Scientist: The target is a bacterial nucleotidyltransferase domain-containing protein: MTDRDRDIARQFKAVIERCGVPVVKLILYGSRARGDATDESDLDLMVVLESADPDFDEAVERVAWQVGFDSGIVVSTVVFTRDELEKSPLRCSPFVNTVQREGIAV
The starting binder is a nanobody: EVQLVESGGGQVETGGSLRLSCQASGSNFSRYKIAWFRQRPGKEREFVATIIGPKGLTTYGSSVKGRFTISRDNAKSTVYLQMNSLKPEDTAVYYCYAHRSSDYSWGQGTQVTVSS
Where do they meet?

Colleague: On a hydrophobic target patch of Val78, Phe80, Pro89, Leu90, Pro94 and Phe95, bordered by acidic Asp57, Glu61 and Glu84. Both structures and binding effects are computed, not measured, and may be mistaken. Numbering is sequential along each chain, rather than by an antibody scheme.

Scientist: What does p.Thr59Leu do in the binder's CDR2?

Colleague: Predicted affinity decreases. Thr59 rests against target Phe95, and with leucine the binder cannot be reliably placed. The site may lack room for a longer side chain, so threonine stays.

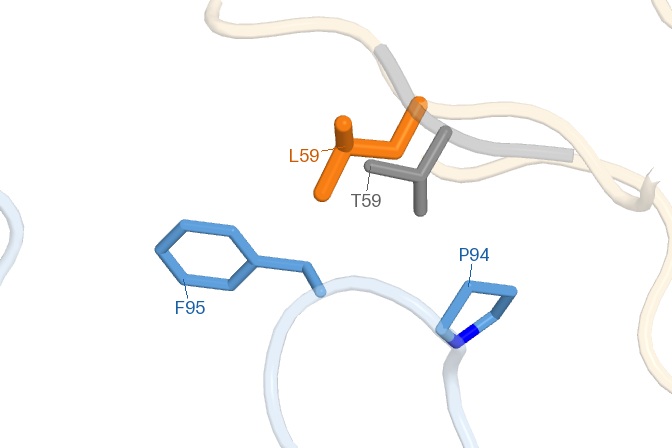
Mutation p.Thr59Leu, old side chain gray and new orange, with target Pro94 and Phe95 in blue. Dashes in these pictures mark polar contacts in a single prediction; the text counts only contacts that most of the models share.

Scientist: And p.Ala35Phe, in CDR1?

Colleague: It is predicted to diminish binding. Ala35 only grazes target Leu90, and the phenylalanine candidate has no dependable pose. A light contact need not mean there is space for a ring.

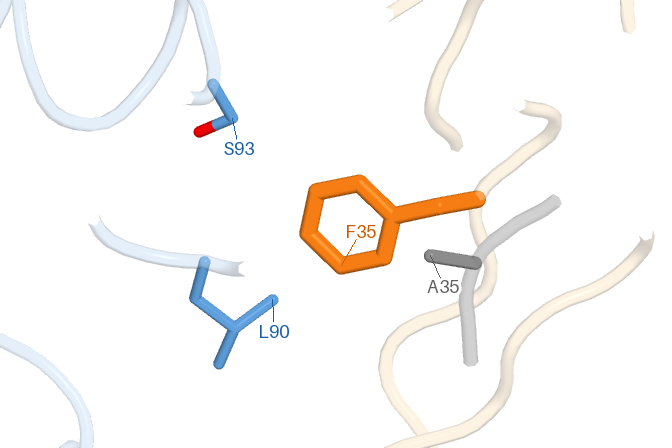
Mutation p.Ala35Phe beside target Leu90 and Ser93.

Scientist: What about p.Ile52Thr, in CDR2?

Colleague: The predicted effect is negative. Ile52 lies against target Val78, Phe80 and Phe95. Smaller, polar threonine probably suits that greasy cluster poorly, and the pose becomes uncertain. The starting design stands.

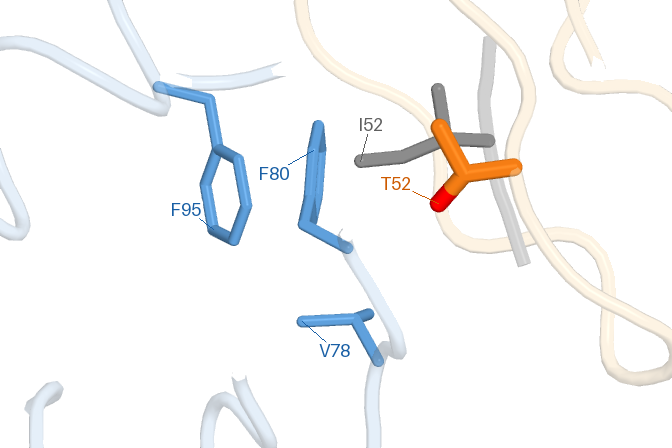
Mutation p.Ile52Thr with target Val78, Phe80 and Phe95.

Scientist: Suppose p.Lys55Arg in CDR2 comes with p.Ser101Gly in CDR3?

Colleague: Predicted affinity increases, making this the best design so far. Position 55 trades a salt bridge with target Asp42 for glancing contacts with target Val75, Ser76 and Thr77. Gly101 loses serine's contact with target Ala52 but keeps the backbone hydrogen bond to target Glu84, while binder Thr59 gains contact with target Pro94. Neither mutation can take the credit alone.

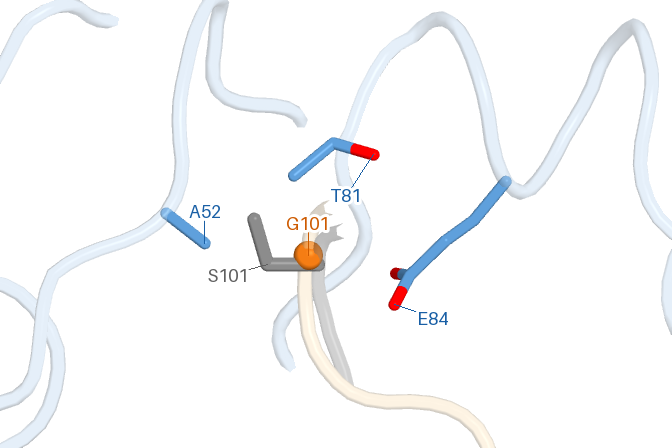
Mutation p.Ser101Gly near target Ala52, Thr81 and Glu84.

Scientist: Building on that pair, how does p.Lys33Pro fare in CDR1?

Colleague: It is predicted to be deleterious. Lys33 forms a salt bridge with target Glu84 and a hydrogen bond to the backbone of target Val79. Proline still touches target Phe80 and Leu90 but makes neither polar link, which likely explains the loss. Elsewhere, binder Leu57 gains target Val78, and binder Thr59 loses target Pro94.

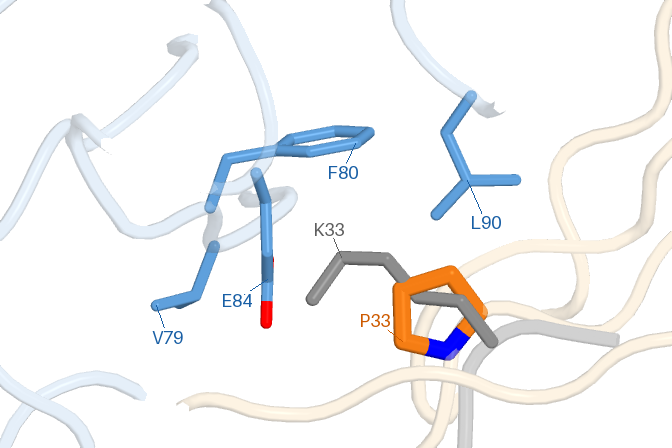
Mutation p.Lys33Pro with target Val79, Phe80, Glu84 and Leu90.

Scientist: What happens with p.Arg55Tyr?

Colleague: It is predicted to be neutral, so arginine stays. Arg55 only skims target Val75, Ser76 and Thr77, and tyrosine makes no lasting contact. There seems little to lose here.

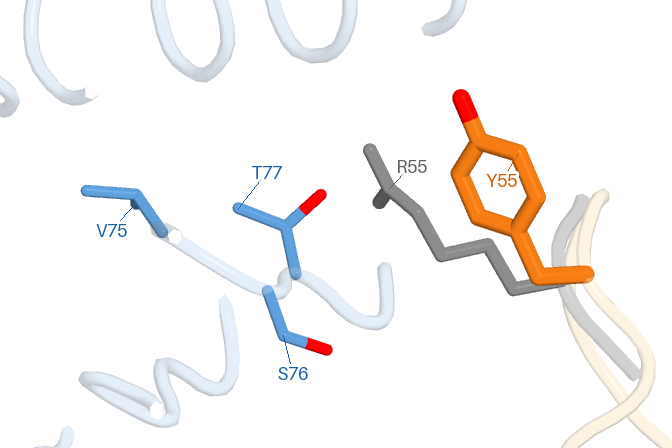
Mutation p.Arg55Tyr near target Val75, Ser76 and Thr77.

Scientist: And p.His99Phe, in CDR3?

Colleague: Predicted affinity decreases sharply. His99 sits against target Glu84 and Leu90, whereas phenylalanine leaves no trustworthy pose. A wholly nonpolar ring may be a poor neighbour for that carboxylate.

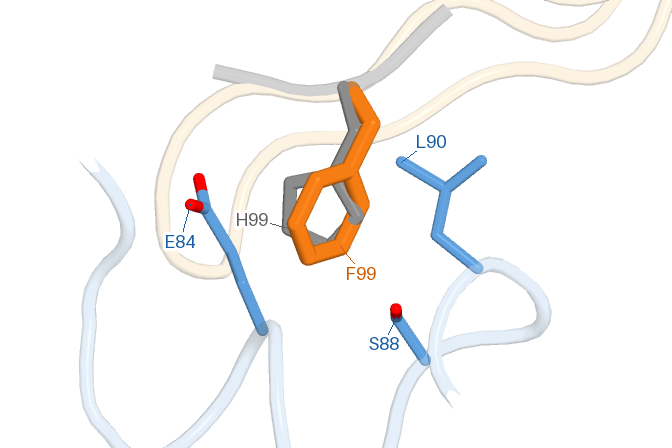
Mutation p.His99Phe with target Glu84, Ser88 and Leu90.

Scientist: How about p.Gly101Tyr?

Colleague: Predicted affinity is about unchanged, and glycine remains. Tyrosine reaches target Ala52, Asp53, Pro54 and Asp57 but gives up the backbone hydrogen bond to target Glu84. Binder His99 gains a hydrogen bond to that glutamate, while the binder's own Pro54 loses target Glu61. The gains and losses may cancel.

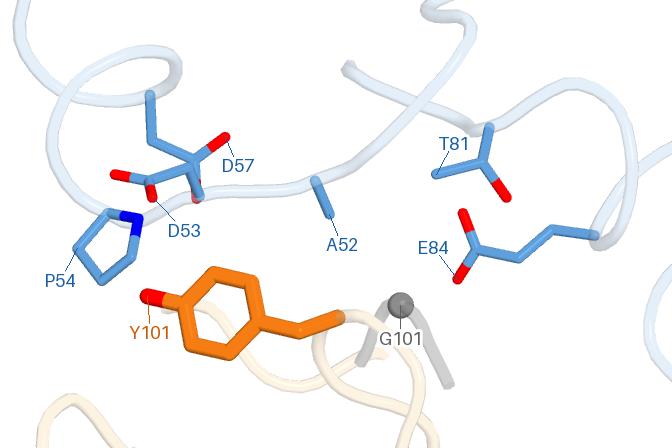
Mutation p.Gly101Tyr with target Ala52, Asp53, Pro54, Asp57 and Glu84.

Scientist: What does p.Thr50Pro do in CDR2?

Colleague: The predicted effect is strongly negative, with no credible pose. Thr50 hardly reaches target Leu90, so contacts explain little. Proline lacks a backbone amide hydrogen and might distort the strand supporting the loop.

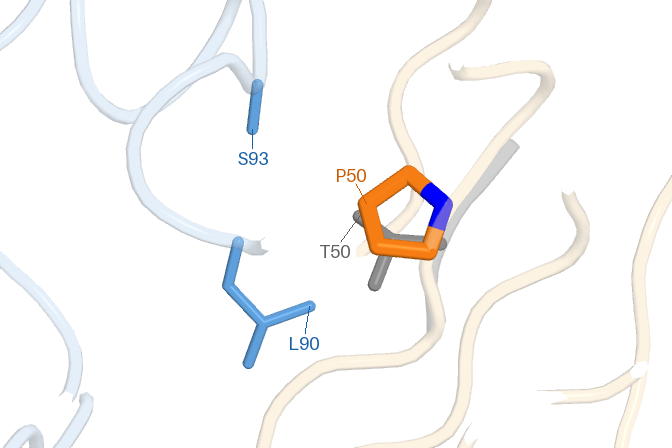
Mutation p.Thr50Pro near target Leu90 and Ser93.

Scientist: And p.His99Arg?

Colleague: It is predicted to boost binding and is carried forward. Arginine keeps contact with target Glu84 and exchanges target Leu90 for Ser88. A flexible, positive side chain plausibly suits this acidic edge, although no salt bridge is modelled.

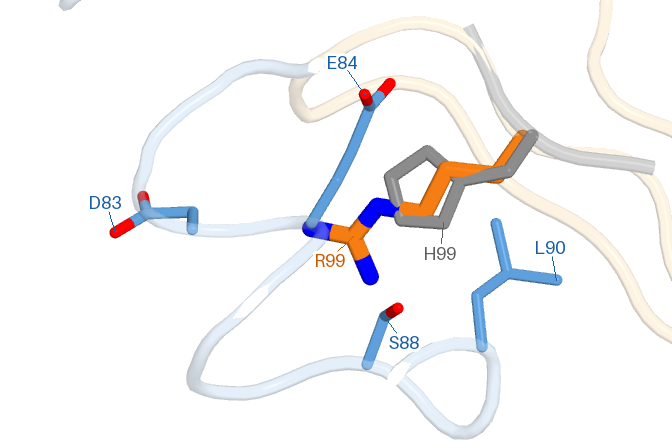
Mutation p.His99Arg with target Asp83, Glu84, Ser88 and Leu90.

Scientist: What about p.Ile34Leu, in CDR1?

Colleague: The predicted effect is positive, so Leu34 joins the best design so far. Neither residue touches the target consistently, leaving the gain unexplained by contacts. Packing within the nanobody might be involved.

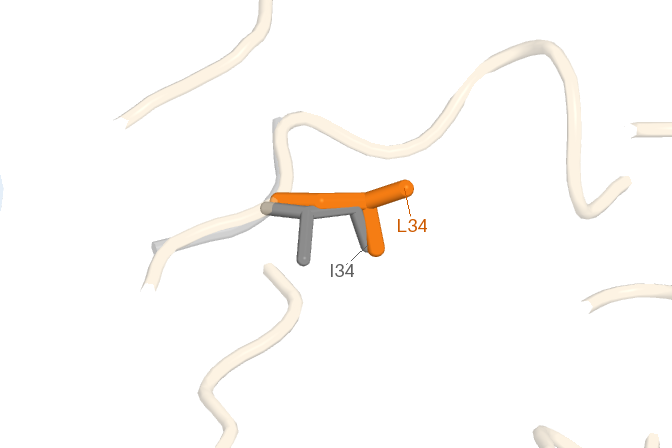
Mutation p.Ile34Leu, with no target residue close enough to draw.

Scientist: How does p.Thr59Lys compare with that candidate?

Colleague: It is predicted to diminish binding greatly. Thr59 nestles against target Pro94 and Phe95, and with lysine the placement is unreliable. As with leucine, length may be the trouble, now compounded by charge beside nonpolar rings.

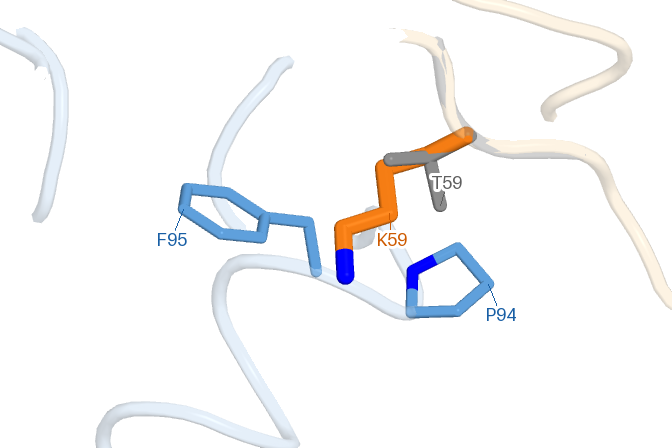
Mutation p.Thr59Lys laid onto the earlier design's pose, with target Pro94 and Phe95.

Scientist: And the reversion p.Arg55Lys?

Colleague: The predicted effect is neutral, and arginine is retained. Arg55 now leans on target Ser76, while lysine just brushes target Asp42, Val74 and Ser76. This hints that p.Ser101Gly matters more in the earlier pair, though the surrounding sequence now differs.

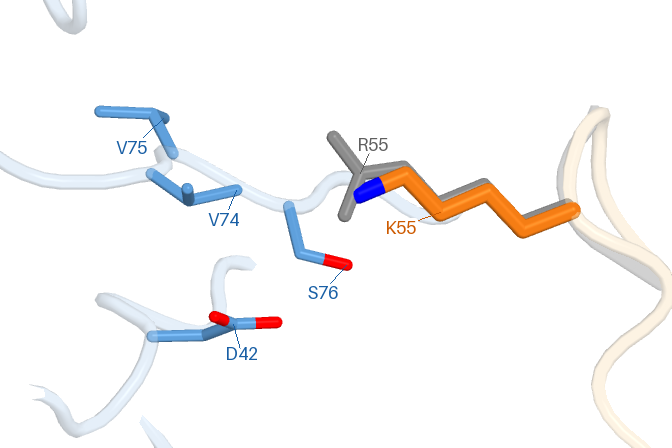
Mutation p.Arg55Lys near target Asp42, Val74, Val75 and Ser76.

Scientist: What does p.Lys33Arg do?

Colleague: Predicted affinity decreases steeply. Lysine fits against target Phe80 and Leu90 while bonding to target Val79 and Glu84. Arginine keeps the charge yet yields no convincing pose, suggesting that shape matters too.

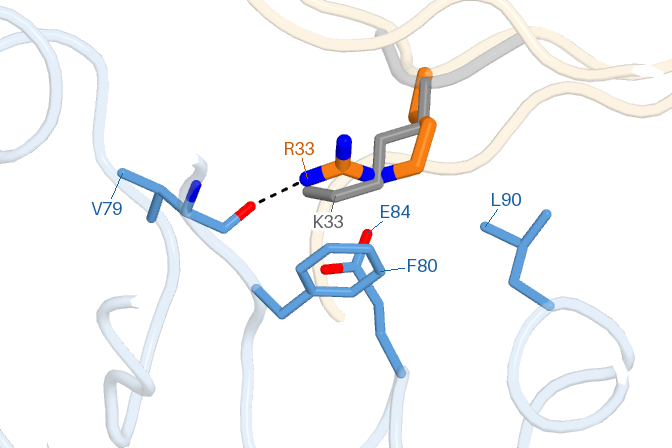
Mutation p.Lys33Arg with target Val79, Phe80, Glu84 and Leu90.

Scientist: And p.Arg100Tyr, in CDR3?

Colleague: It is predicted to be strongly beneficial and is kept. Arg100 has only faint contact with target Ala52 and Glu84. Tyrosine lies across target Ala52, Asp53 and Pro54, hydrogen bonding to the target's Asp53 backbone and to its Asp57. A broad ring with a hydroxyl apparently serves both the packing and polar needs of this surface.

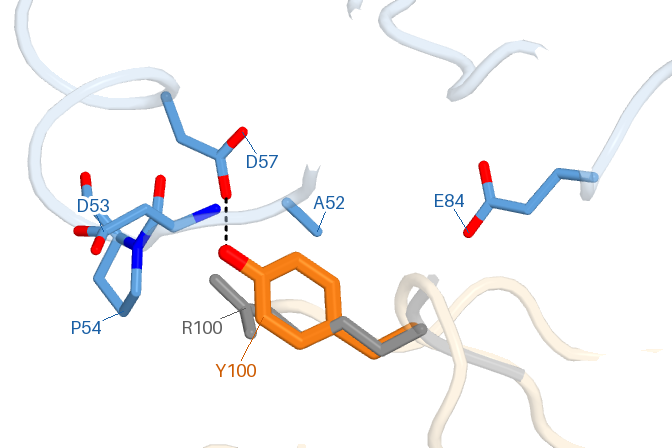
Mutation p.Arg100Tyr with target Ala52, Asp53, Pro54, Asp57 and Glu84.

Scientist: From there, what about p.Tyr100Glu?

Colleague: It is predicted to diminish binding, so tyrosine stays. The ring's packing and hydrogen bonds give way to a negative charge near target Asp57 and Glu84, which probably repel it. Binder Arg55 gains contact with target Ser76, evidently without compensating.

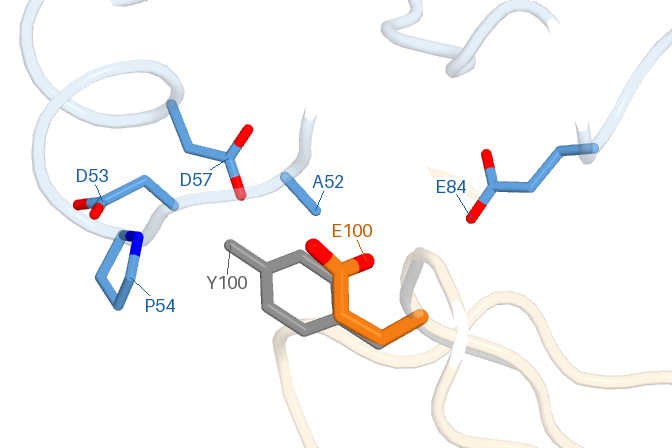
Mutation p.Tyr100Glu with target Ala52, Asp53, Pro54, Asp57 and Glu84.

Scientist: How does p.Pro54Met fare in the binder's CDR2?

Colleague: Predicted affinity holds about level, and proline stays. Both side chains touch target Glu61, so methionine's extra reach finds no new partner.

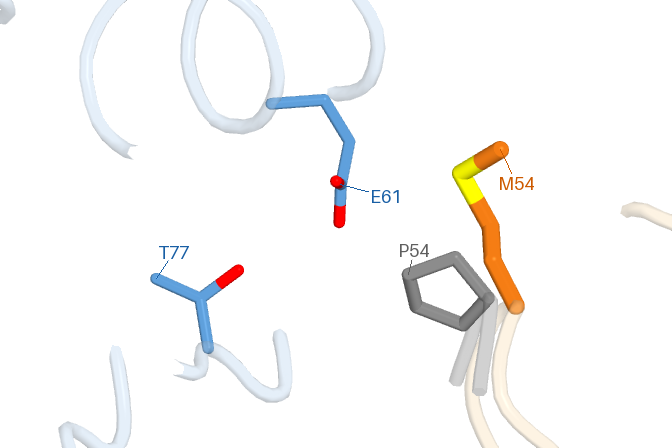
Mutation p.Pro54Met near target Glu61 and Thr77.

Scientist: Suppose p.Arg31Ser in CDR1 comes with p.Tyr97Arg in CDR3?

Colleague: The pair is predicted to be highly deleterious. Arg31 touches target Pro54 and forms a salt bridge with target Asp57, while Tyr97 covers target Pro89 and Leu90. The candidate cannot be placed with confidence. Losing the salt bridge, putting charge on a nonpolar patch, or both could be responsible.

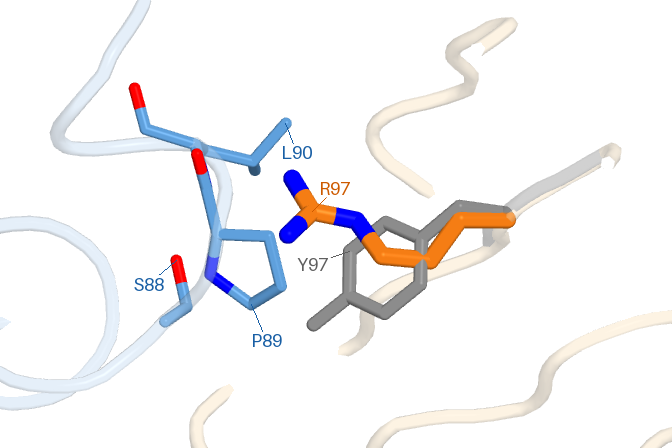
Mutation p.Tyr97Arg laid onto the earlier design's pose, with target Ser88, Pro89 and Leu90.

Scientist: And p.Ile52Phe?

Colleague: It is predicted to be neutral, so isoleucine remains. Both residues meet target Val78, Phe80 and Phe95. Taken with the threonine candidate, this suggests hydrophobic character matters more here than exact shape.

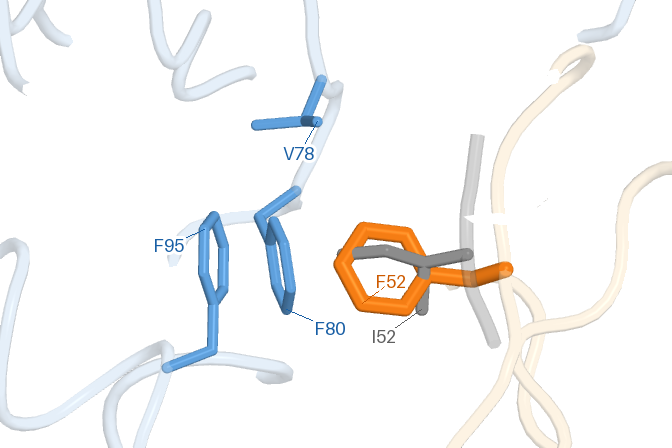
Mutation p.Ile52Phe with target Val78, Phe80 and Phe95.

Scientist: Which candidate is best overall?

Colleague: The one carrying p.Ile34Leu, p.Lys55Arg, p.His99Arg, p.Arg100Tyr and p.Ser101Gly. Its predicted affinity is far above the starting design's, and its interface is modelled confidently: EVQLVESGGGQVETGGSLRLSCQASGSNFSRYKLAWFRQRPGKEREFVATIIGPRGLTTYGSSVKGRFTISRDNAKSTVYLQMNSLKPEDTAVYYCYARYGSDYSWGQGTQVTVSS

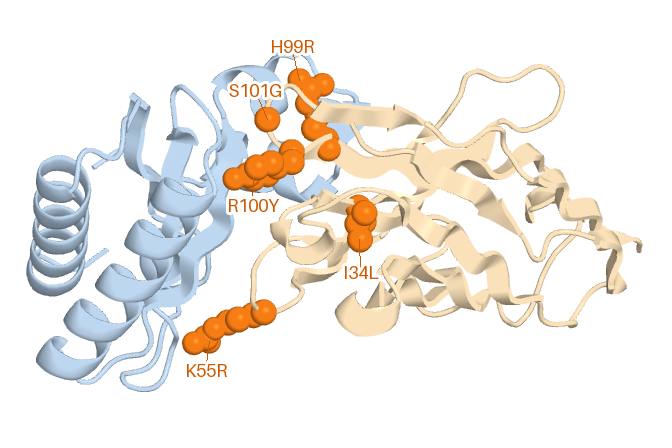
The whole final complex, target pale blue and binder pale orange, with side chains that differ from the start as orange spheres.

Scientist: So what does this target want from a binder?

Colleague: The predictions favor nonpolar cover over its hydrophobic patch: isoleucine or phenylalanine at binder position 52, Leu57 and compact Thr59 against target Phe95, and aromatic Phe37, Phe47, Tyr97 and Trp106 around target Pro89 and Pro94. At the acidic border they favor binder Lys33 and Arg99 beside target Glu84, and binder Tyr100 bonding to target Asp57. Binder Arg31 pairs with that aspartate too, though its contribution is not isolated. Binder positions 54 and 55 look tolerant, and 101 accepts glycine or tyrosine.

In the binder, the predictions argue against bulk at 35 or 59, proline at 33 or 50, a small polar residue at 52, phenylalanine at 99, negative charge at 100, and even the charge-preserving arginine at 33.